Designing a minibinder against a Burkholderia cupin domain-containing protein

The target is a cupin domain-containing protein from Burkholderia.

Target sequence: MKLGLNESLARLDDEGTLFTTLFRHGTRDVELYRPRVEDGQTPHTRDEIDVITTGASRFVVDGRECGVAAGDTLFVPAHAAHRFVGFSDDFSTRVFFHGPEGGERARDA

Starting binder sequence: MSEILEKARRVLKGVSEETLRKIAELIEKLGNPRIRAAFERVDGSVLSLNRFLNVLLDEIRRAREEGASEEEKENLEELFRLIFNIARDKARQ

Computed backbone of the complex, before any changes:
């Protein structure tokens, strides 16, 4: 299965939506998210991986801020407060929720 | 019991009573006909919730640009966050 970026963005436009679920399998949920005006995210109960697909933004997680752009990968542990801020008009991200409620333990180094 | 709360209970399945009451309270406090009309179109589906979110974002933009009261802006933003979280949780079920 291929999850094409342009097709996924067109789906958001056709539906008039901020986010759409692209794929679900097991504990994994994959969505495309394109915020407008304000990012309304609250802490999630599962671990999250973001892969920035278009544009750029600032990203705040647990009070720490960094810049992100297309191609960057972010990990957000379960329950971590996080938010995209100052995102460009064309900003979009692929969001992967995975694993159990409460998140997964770190592996031994 | 308000008609807004009764509708919220009917269409927002799996949401705590506390959150449902807060949503209804915020919609009533805002007294915004566009928000009420948009909420009437919510049917519990992720699609309808996303469309409601777009109306809320338009109103947040308007309130910021027009210099609305801090209370109105806070109420809009809180309502937006509650609905956003519900919509996202439902999308993952």
């Amino acid at each position: 299965m291929k999850l094409g970026l342009n097709e996924s963005l067109a789906r958001l436009d056709d539906e008039g939506t901020l986010f759409t679920t692209l794929f679900r399998h097991g504990t994994r949920d994959v969505e495309l998210y394109r915020p407008r005006v304000e990012d309304g995210q609250t802490p999630h109960t599962r671990d999250e991986i973001d892969v920035i697909t278009t544009g750029a933004s600032r990203f705040v997680v647990d009070g720490r801020e960094c810049g992100v752009a297309a191609g960057d990968t972010l990990f957000v542990p379960a329950h971590a407060a996080h938010r995209f801020v100052g995102f460009s008009d064309d900003f979009s991200t692929r969001v992967f929720f995975h694993g159990p409620e409460g998140g997964e333990r770190a592996r031994d180094a | 019991m308000s008609e807004i709360l009764e509708k919220a209970r009917r269409v927002l399945k799996g949401v705590s009573e506390e959150t449902l009451r807060k949503i209804a309270e915020l919609i009533e406090k805002l007294g915004n006909p566009r928000i009420r009309a948009a909420f009437e179109r919510v049917d519990g589906s992720v699609l309808s919730l996303n469309r409601f979110l777009n109306v809320l974002l338009d109103e947040i933009r308007r309130a910021r640009e027009e210099g609305a009261s801090e209370e109105e802006k806070e109420n809009l933003e809180e309502l937006f966050r509650l609905i956003f979280n519900i919509a996202r949780d439902k999308a993952r079920q």

Every structure and effect described here comes from computational prediction, not measurement.

Q: Do N to V at position 50 and R to W at position 92 together improve the binder's predicted binding?

A: No, predicted binding is worse. In binder helix 4, N50 hydrogen bonds to the backbone of target L18 and F19, which a valine side chain cannot do. In helix 5, W92 keeps target F97 but trades D29 and H44 for hydrogen bonds to R24 and E31. Either substitution could be responsible, and neither is kept.

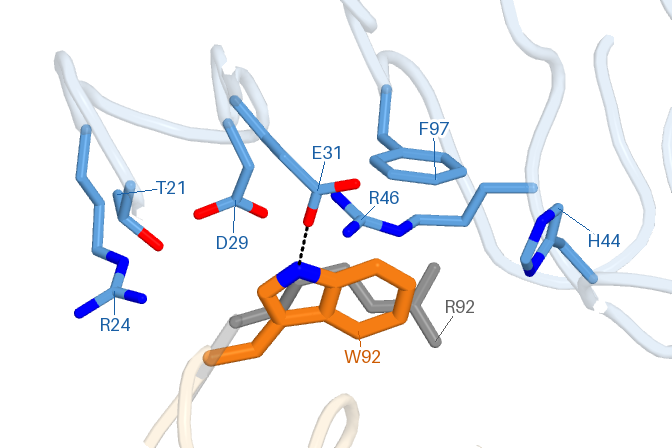
R to W at position 92 near target R24, E31 and F97, with the old side chain gray, the new one orange and target residues blue. Each close-up shows one of several predicted models, with close polar atoms joined by dashes; only those that persist from model to model count as bonds in the text.

Q: Compare the variant carrying R to G at position 81 with the best design so far. Which is predicted to bind more tightly?

A: Neither; they look equivalent. Binder R81, in helix 5, only grazes target E38, G40 and R83, so there seems little to lose when glycine makes no lasting contact. R81 stays.

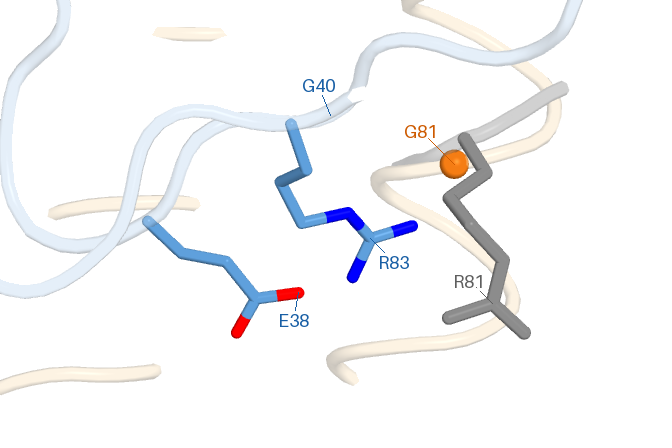
R to G at position 81, with target E38, G40 and R83.

Q: Does R to L at position 81 make the modelled binder stickier?

A: No, it is predicted to be about equally sticky. Leucine settles against target G40, while binder F84 and R88 lose some packing. The starting design stands.

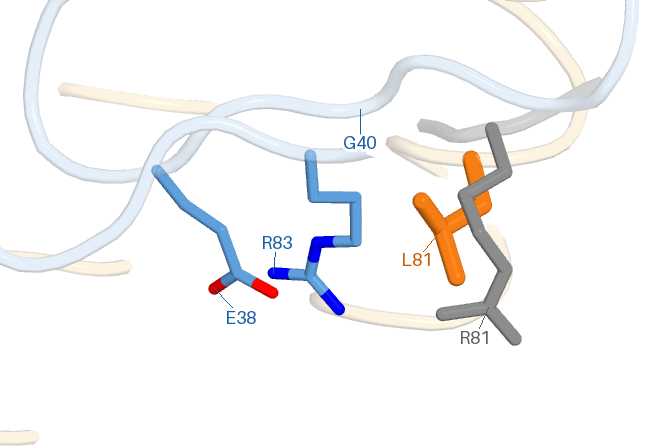
R to L at position 81, with target E38, G40 and R83.

Q: What is the expected binding outcome of F to E at position 84?

A: Binding is likely to be greatly impaired. From helix 5, the F84 ring lies against target L18, F19, Y33, G40 and Q41. Glutamate keeps only G40 and brings a negative charge near target D39. Lost packing and repulsion probably both contribute, and F84 stays.

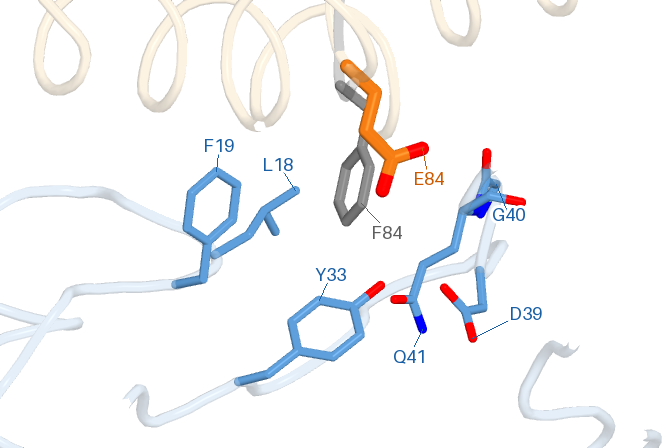
F to E at position 84, with target L18, F19, Y33, D39 and G40.

Q: Say we make N to I at position 54 and F to H at position 84. Is that a predicted gain, a loss or no real change?

A: A loss. Isoleucine, in helix 4, touches target T17 and L18 but gives up asparagine's hydrogen bonds to the target's G16 backbone and R36. The smaller, more polar histidine ring holds target Y33, G40 and Q41 but loses the hydrophobic L18 and F19. The effects cannot be separated, and both substitutions are dropped.

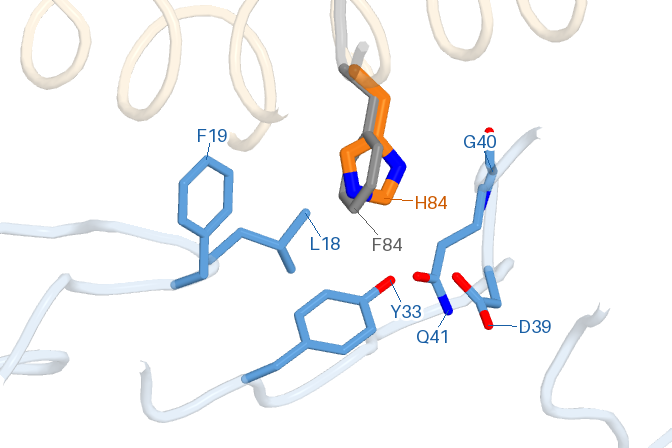
F to H at position 84, with target L18, F19, Y33, G40 and Q41.

Q: Would L to M at position 57 be expected to mature affinity?

A: No, it sharply erodes predicted affinity. Both side chains reach from helix 4 to target L18, R36 and V37, so their own contacts do not explain the drop. Nearby, binder L47, N50 and L53 lose contacts with target E15, F19 and L18, respectively, hinting that branched leucine seats the helix better. L57 stays.

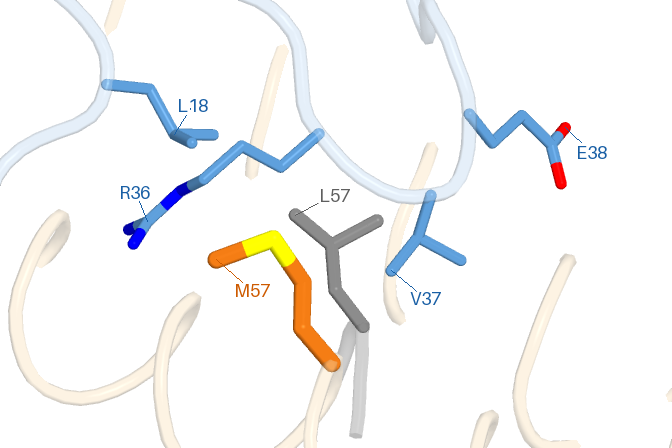
L to M at position 57, with target L18, R36, V37 and E38.

Q: Does R to L at position 51 improve predicted binding?

A: No, it stays about the same. Either side chain at this helix 4 position only brushes target E15 and G16, and R51 is retained. The L47 and N50 contacts lost in the previous variant disappear here too, so those losses alone are unlikely to explain its large drop.

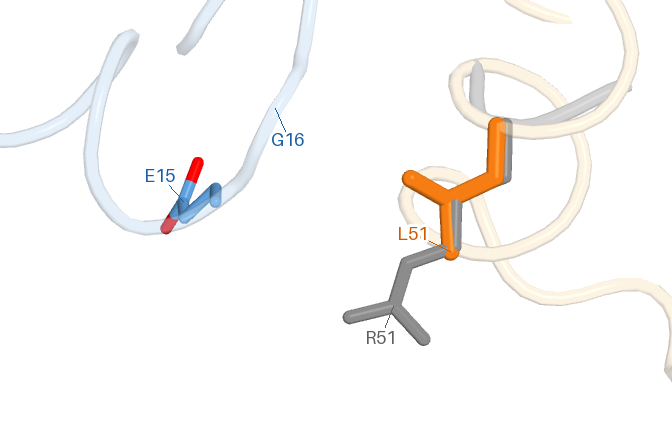
R to L at position 51, with target E15 and G16.

Q: Which is predicted to bind more tightly, the variant with A to V at position 91 or the best design so far?

A: The best design so far, which keeps its place. Near the end of helix 5, the A91 backbone hydrogen bonds to target T21 and R24. Valine adds contact with target F19 but loses the T21 bond, perhaps because its bulk hinders a close approach.

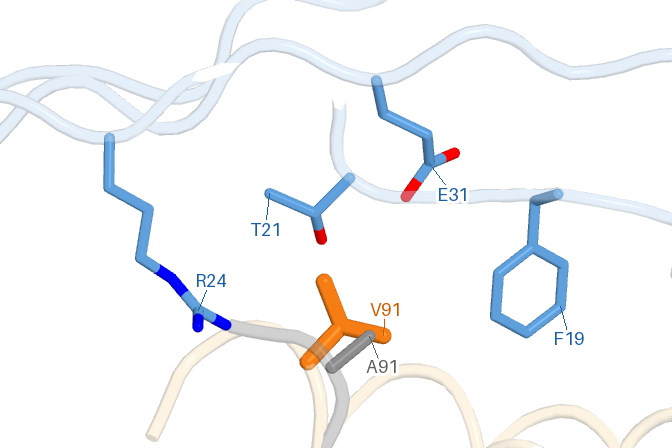
A to V at position 91, with target F19, T21, R24 and E31.

Q: Is N to W at position 54 predicted to make the binder stickier?

A: No, the prediction is far less sticky. Tryptophan still bonds to the target's G16 backbone and spreads over T17, L18 and R36. However, the hydrogen bond to target R36 goes, as does the salt bridge from binder D58 to that arginine. The large ring probably disrupts this polar network. N54 stays.

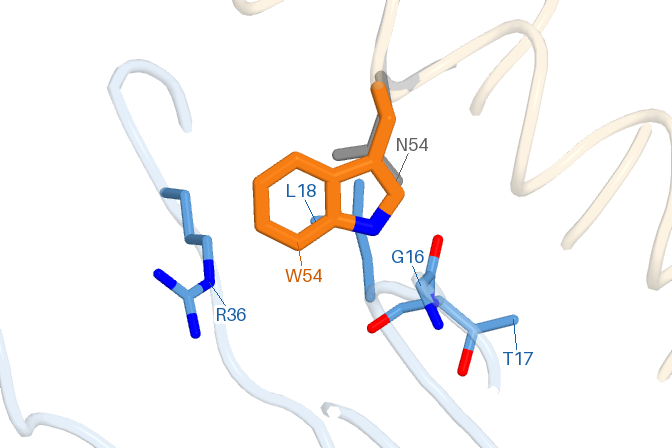
N to W at position 54, with target G16, T17, L18 and R36.

Q: What binding outcome is expected from R to Q at position 61 together with F to L at position 80?

A: Binding is likely improved, and this variant becomes the best design so far. In helix 4, Q61 keeps contact with target V37 while removing a positive charge beside target R36. In helix 5, L80 covers target E38 and G40 as phenylalanine does. Binder L57, I60 and R81 also gain contacts along that target loop. Less repulsion and a closer fit are both plausible, but neither substitution is tested alone.

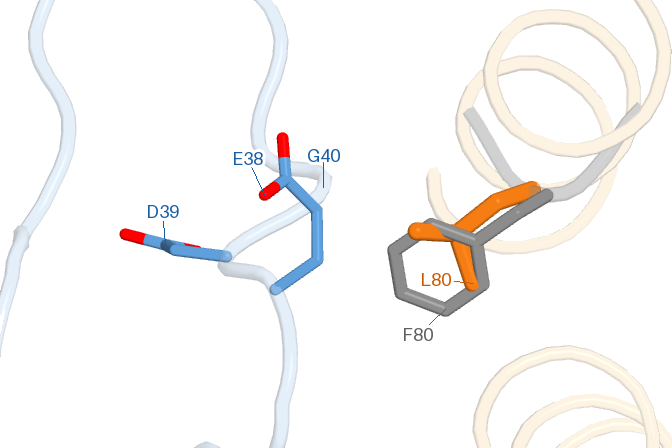
F to L at position 80, with target E38, D39 and G40.

Q: Say we add N to Q at position 50. Is that a gain, a loss or no real change in predicted binding?

A: A gain, and Q50 is carried forward. Like asparagine, glutamine rests against target T17 and F19 and hydrogen bonds to the backbone of L18 and F19. The longer amide may reach these partners more comfortably, though the contacts themselves do not explain the gain.

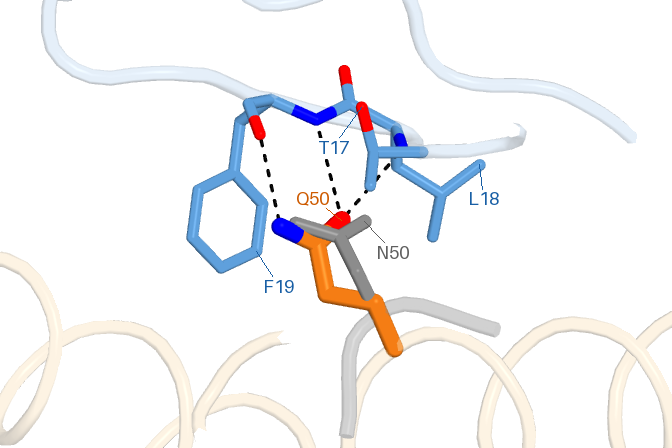
N to Q at position 50, with target T17, L18 and F19.

Q: Would R to K at position 81 count as a predicted affinity-maturing substitution?

A: No, computed affinity stays flat. Binder R81 now touches target G40 and T42, and lysine, also long and positively charged, does the same. R81 stays.

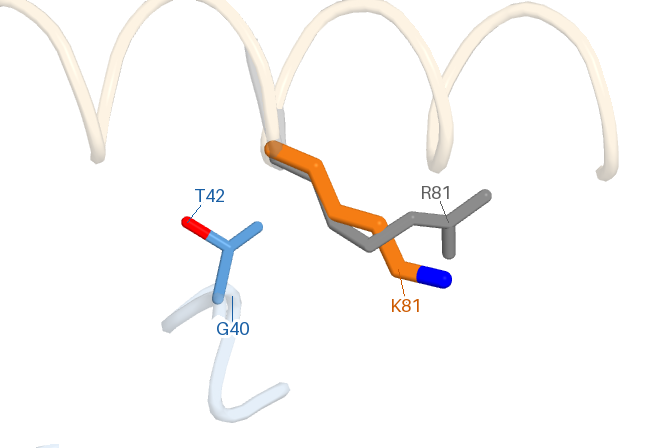
R to K at position 81, with target G40 and T42.

Q: Does R to Q at position 92 improve modelled binding?

A: Yes, predicted binding goes up, and Q92 is kept. Glutamine preserves contact with target D29 and F97, and its backbone gains a hydrogen bond to target R24. Where arginine puts a like charge near target R46, the neutral amide forms a hydrogen bond with it. Turning repulsion into a polar pairing probably helps.

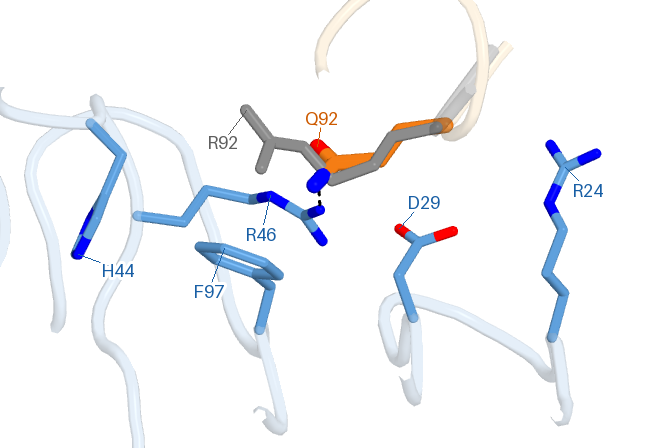
R to Q at position 92, with target R24, D29, R46 and F97.

Q: Compare the variant carrying F to D at position 84 and N to G at position 85 with the best design so far. Which is predicted to bind more tightly?

A: The best design so far, by a wide margin. Aspartate loses the ring's contacts with target F19, Y33 and Q41. Glycine gives up the hydrogen bond to target T42 and may loosen helix 5. The result echoes glutamate at position 84, though each substitution's share is unknown. Neither is kept.

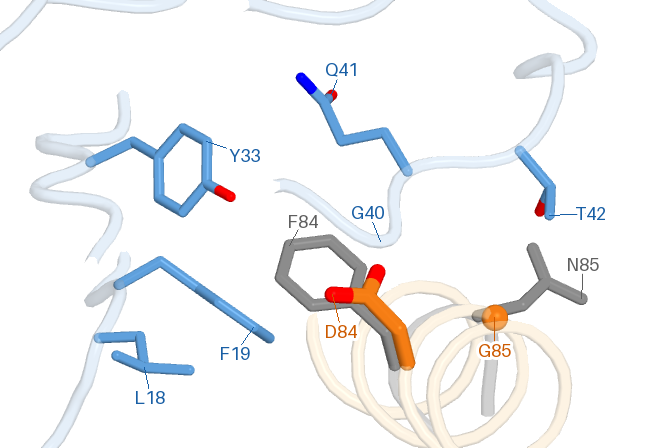
F to D at position 84 and N to G at position 85, with target F19, Y33, G40, Q41 and T42.

Q: Does A to Y at position 91 make the modelled binder stickier?

A: No, it is predicted to be less sticky. Binder A91 now only skims the target, whereas tyrosine presses against target F19, T20 and T21. As with valine, added packing comes with a poorer result, suggesting limited room. A91 stays.

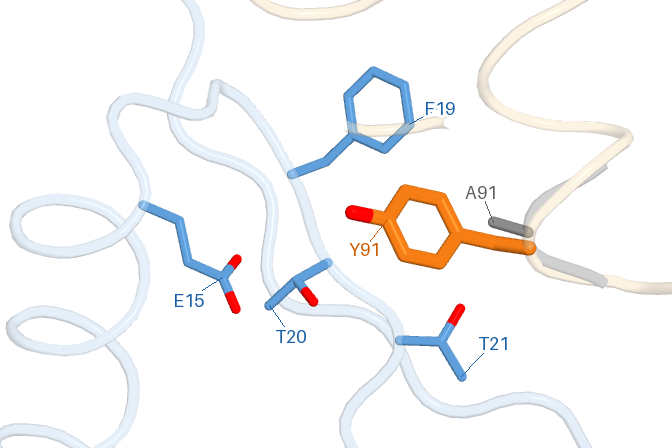
A to Y at position 91, with target F19, T20 and T21.

Q: What is the expected binding outcome of E to R at position 77?

A: Binding is likely comparable to the best design so far. In helix 5, arginine removes a negative charge near target E38 and touches that residue, but forms no salt bridge. The original repulsion may be too weak to matter, and E77 stays.

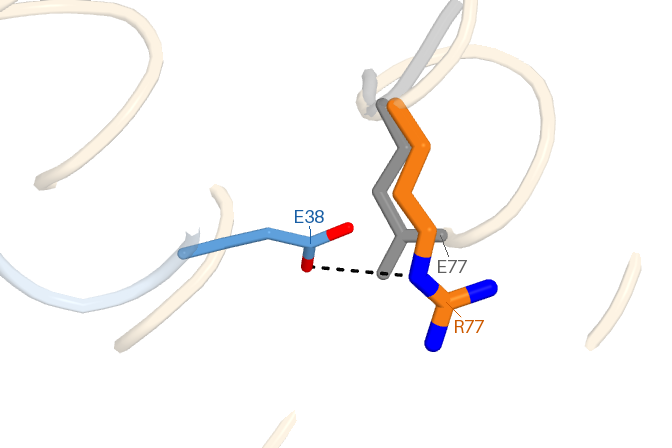
E to R at position 77, with target E38.

The best design overall carries N to Q at position 50, R to Q at position 61, F to L at position 80 and R to Q at position 92. It is predicted to bind far better than the starting design, and its interface is modelled with confidence.

Final binder sequence: MSEILEKARRVLKGVSEETLRKIAELIEKLGNPRIRAAFERVDGSVLSLQRFLNVLLDEIQRAREEGASEEEKENLEELLRLIFNIARDKAQQ

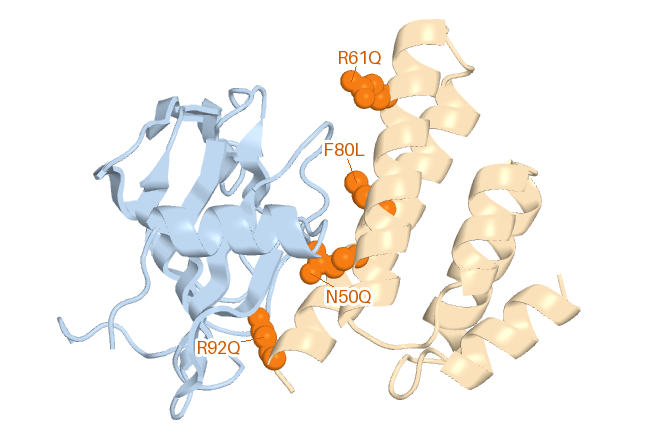
The whole final complex, with the target pale blue, the binder pale orange and side chains that differ from the start as orange spheres.

Against this target, the predictions favor hydrophobic anchors surrounded by polar contacts on binder helices 4 and 5. The anchors are an aromatic F84 against target F19, Y33, G40 and Q41, and L57 against target L18 and R36 to E38. Around them, the favored design uses Q50 to bond to the target backbone, and N54 and D58 to hold target R36. Near target R46 and R36, it has neutral glutamines at binder positions 92 and 61, the latter supported only in combination with L80.

Binder positions 51, 77 and 81 tolerate the substitutions tried, without predicted benefit. The predictions argue against an acidic residue at position 84, methionine at 57, tryptophan at 54 and side chains bulkier than alanine at 91.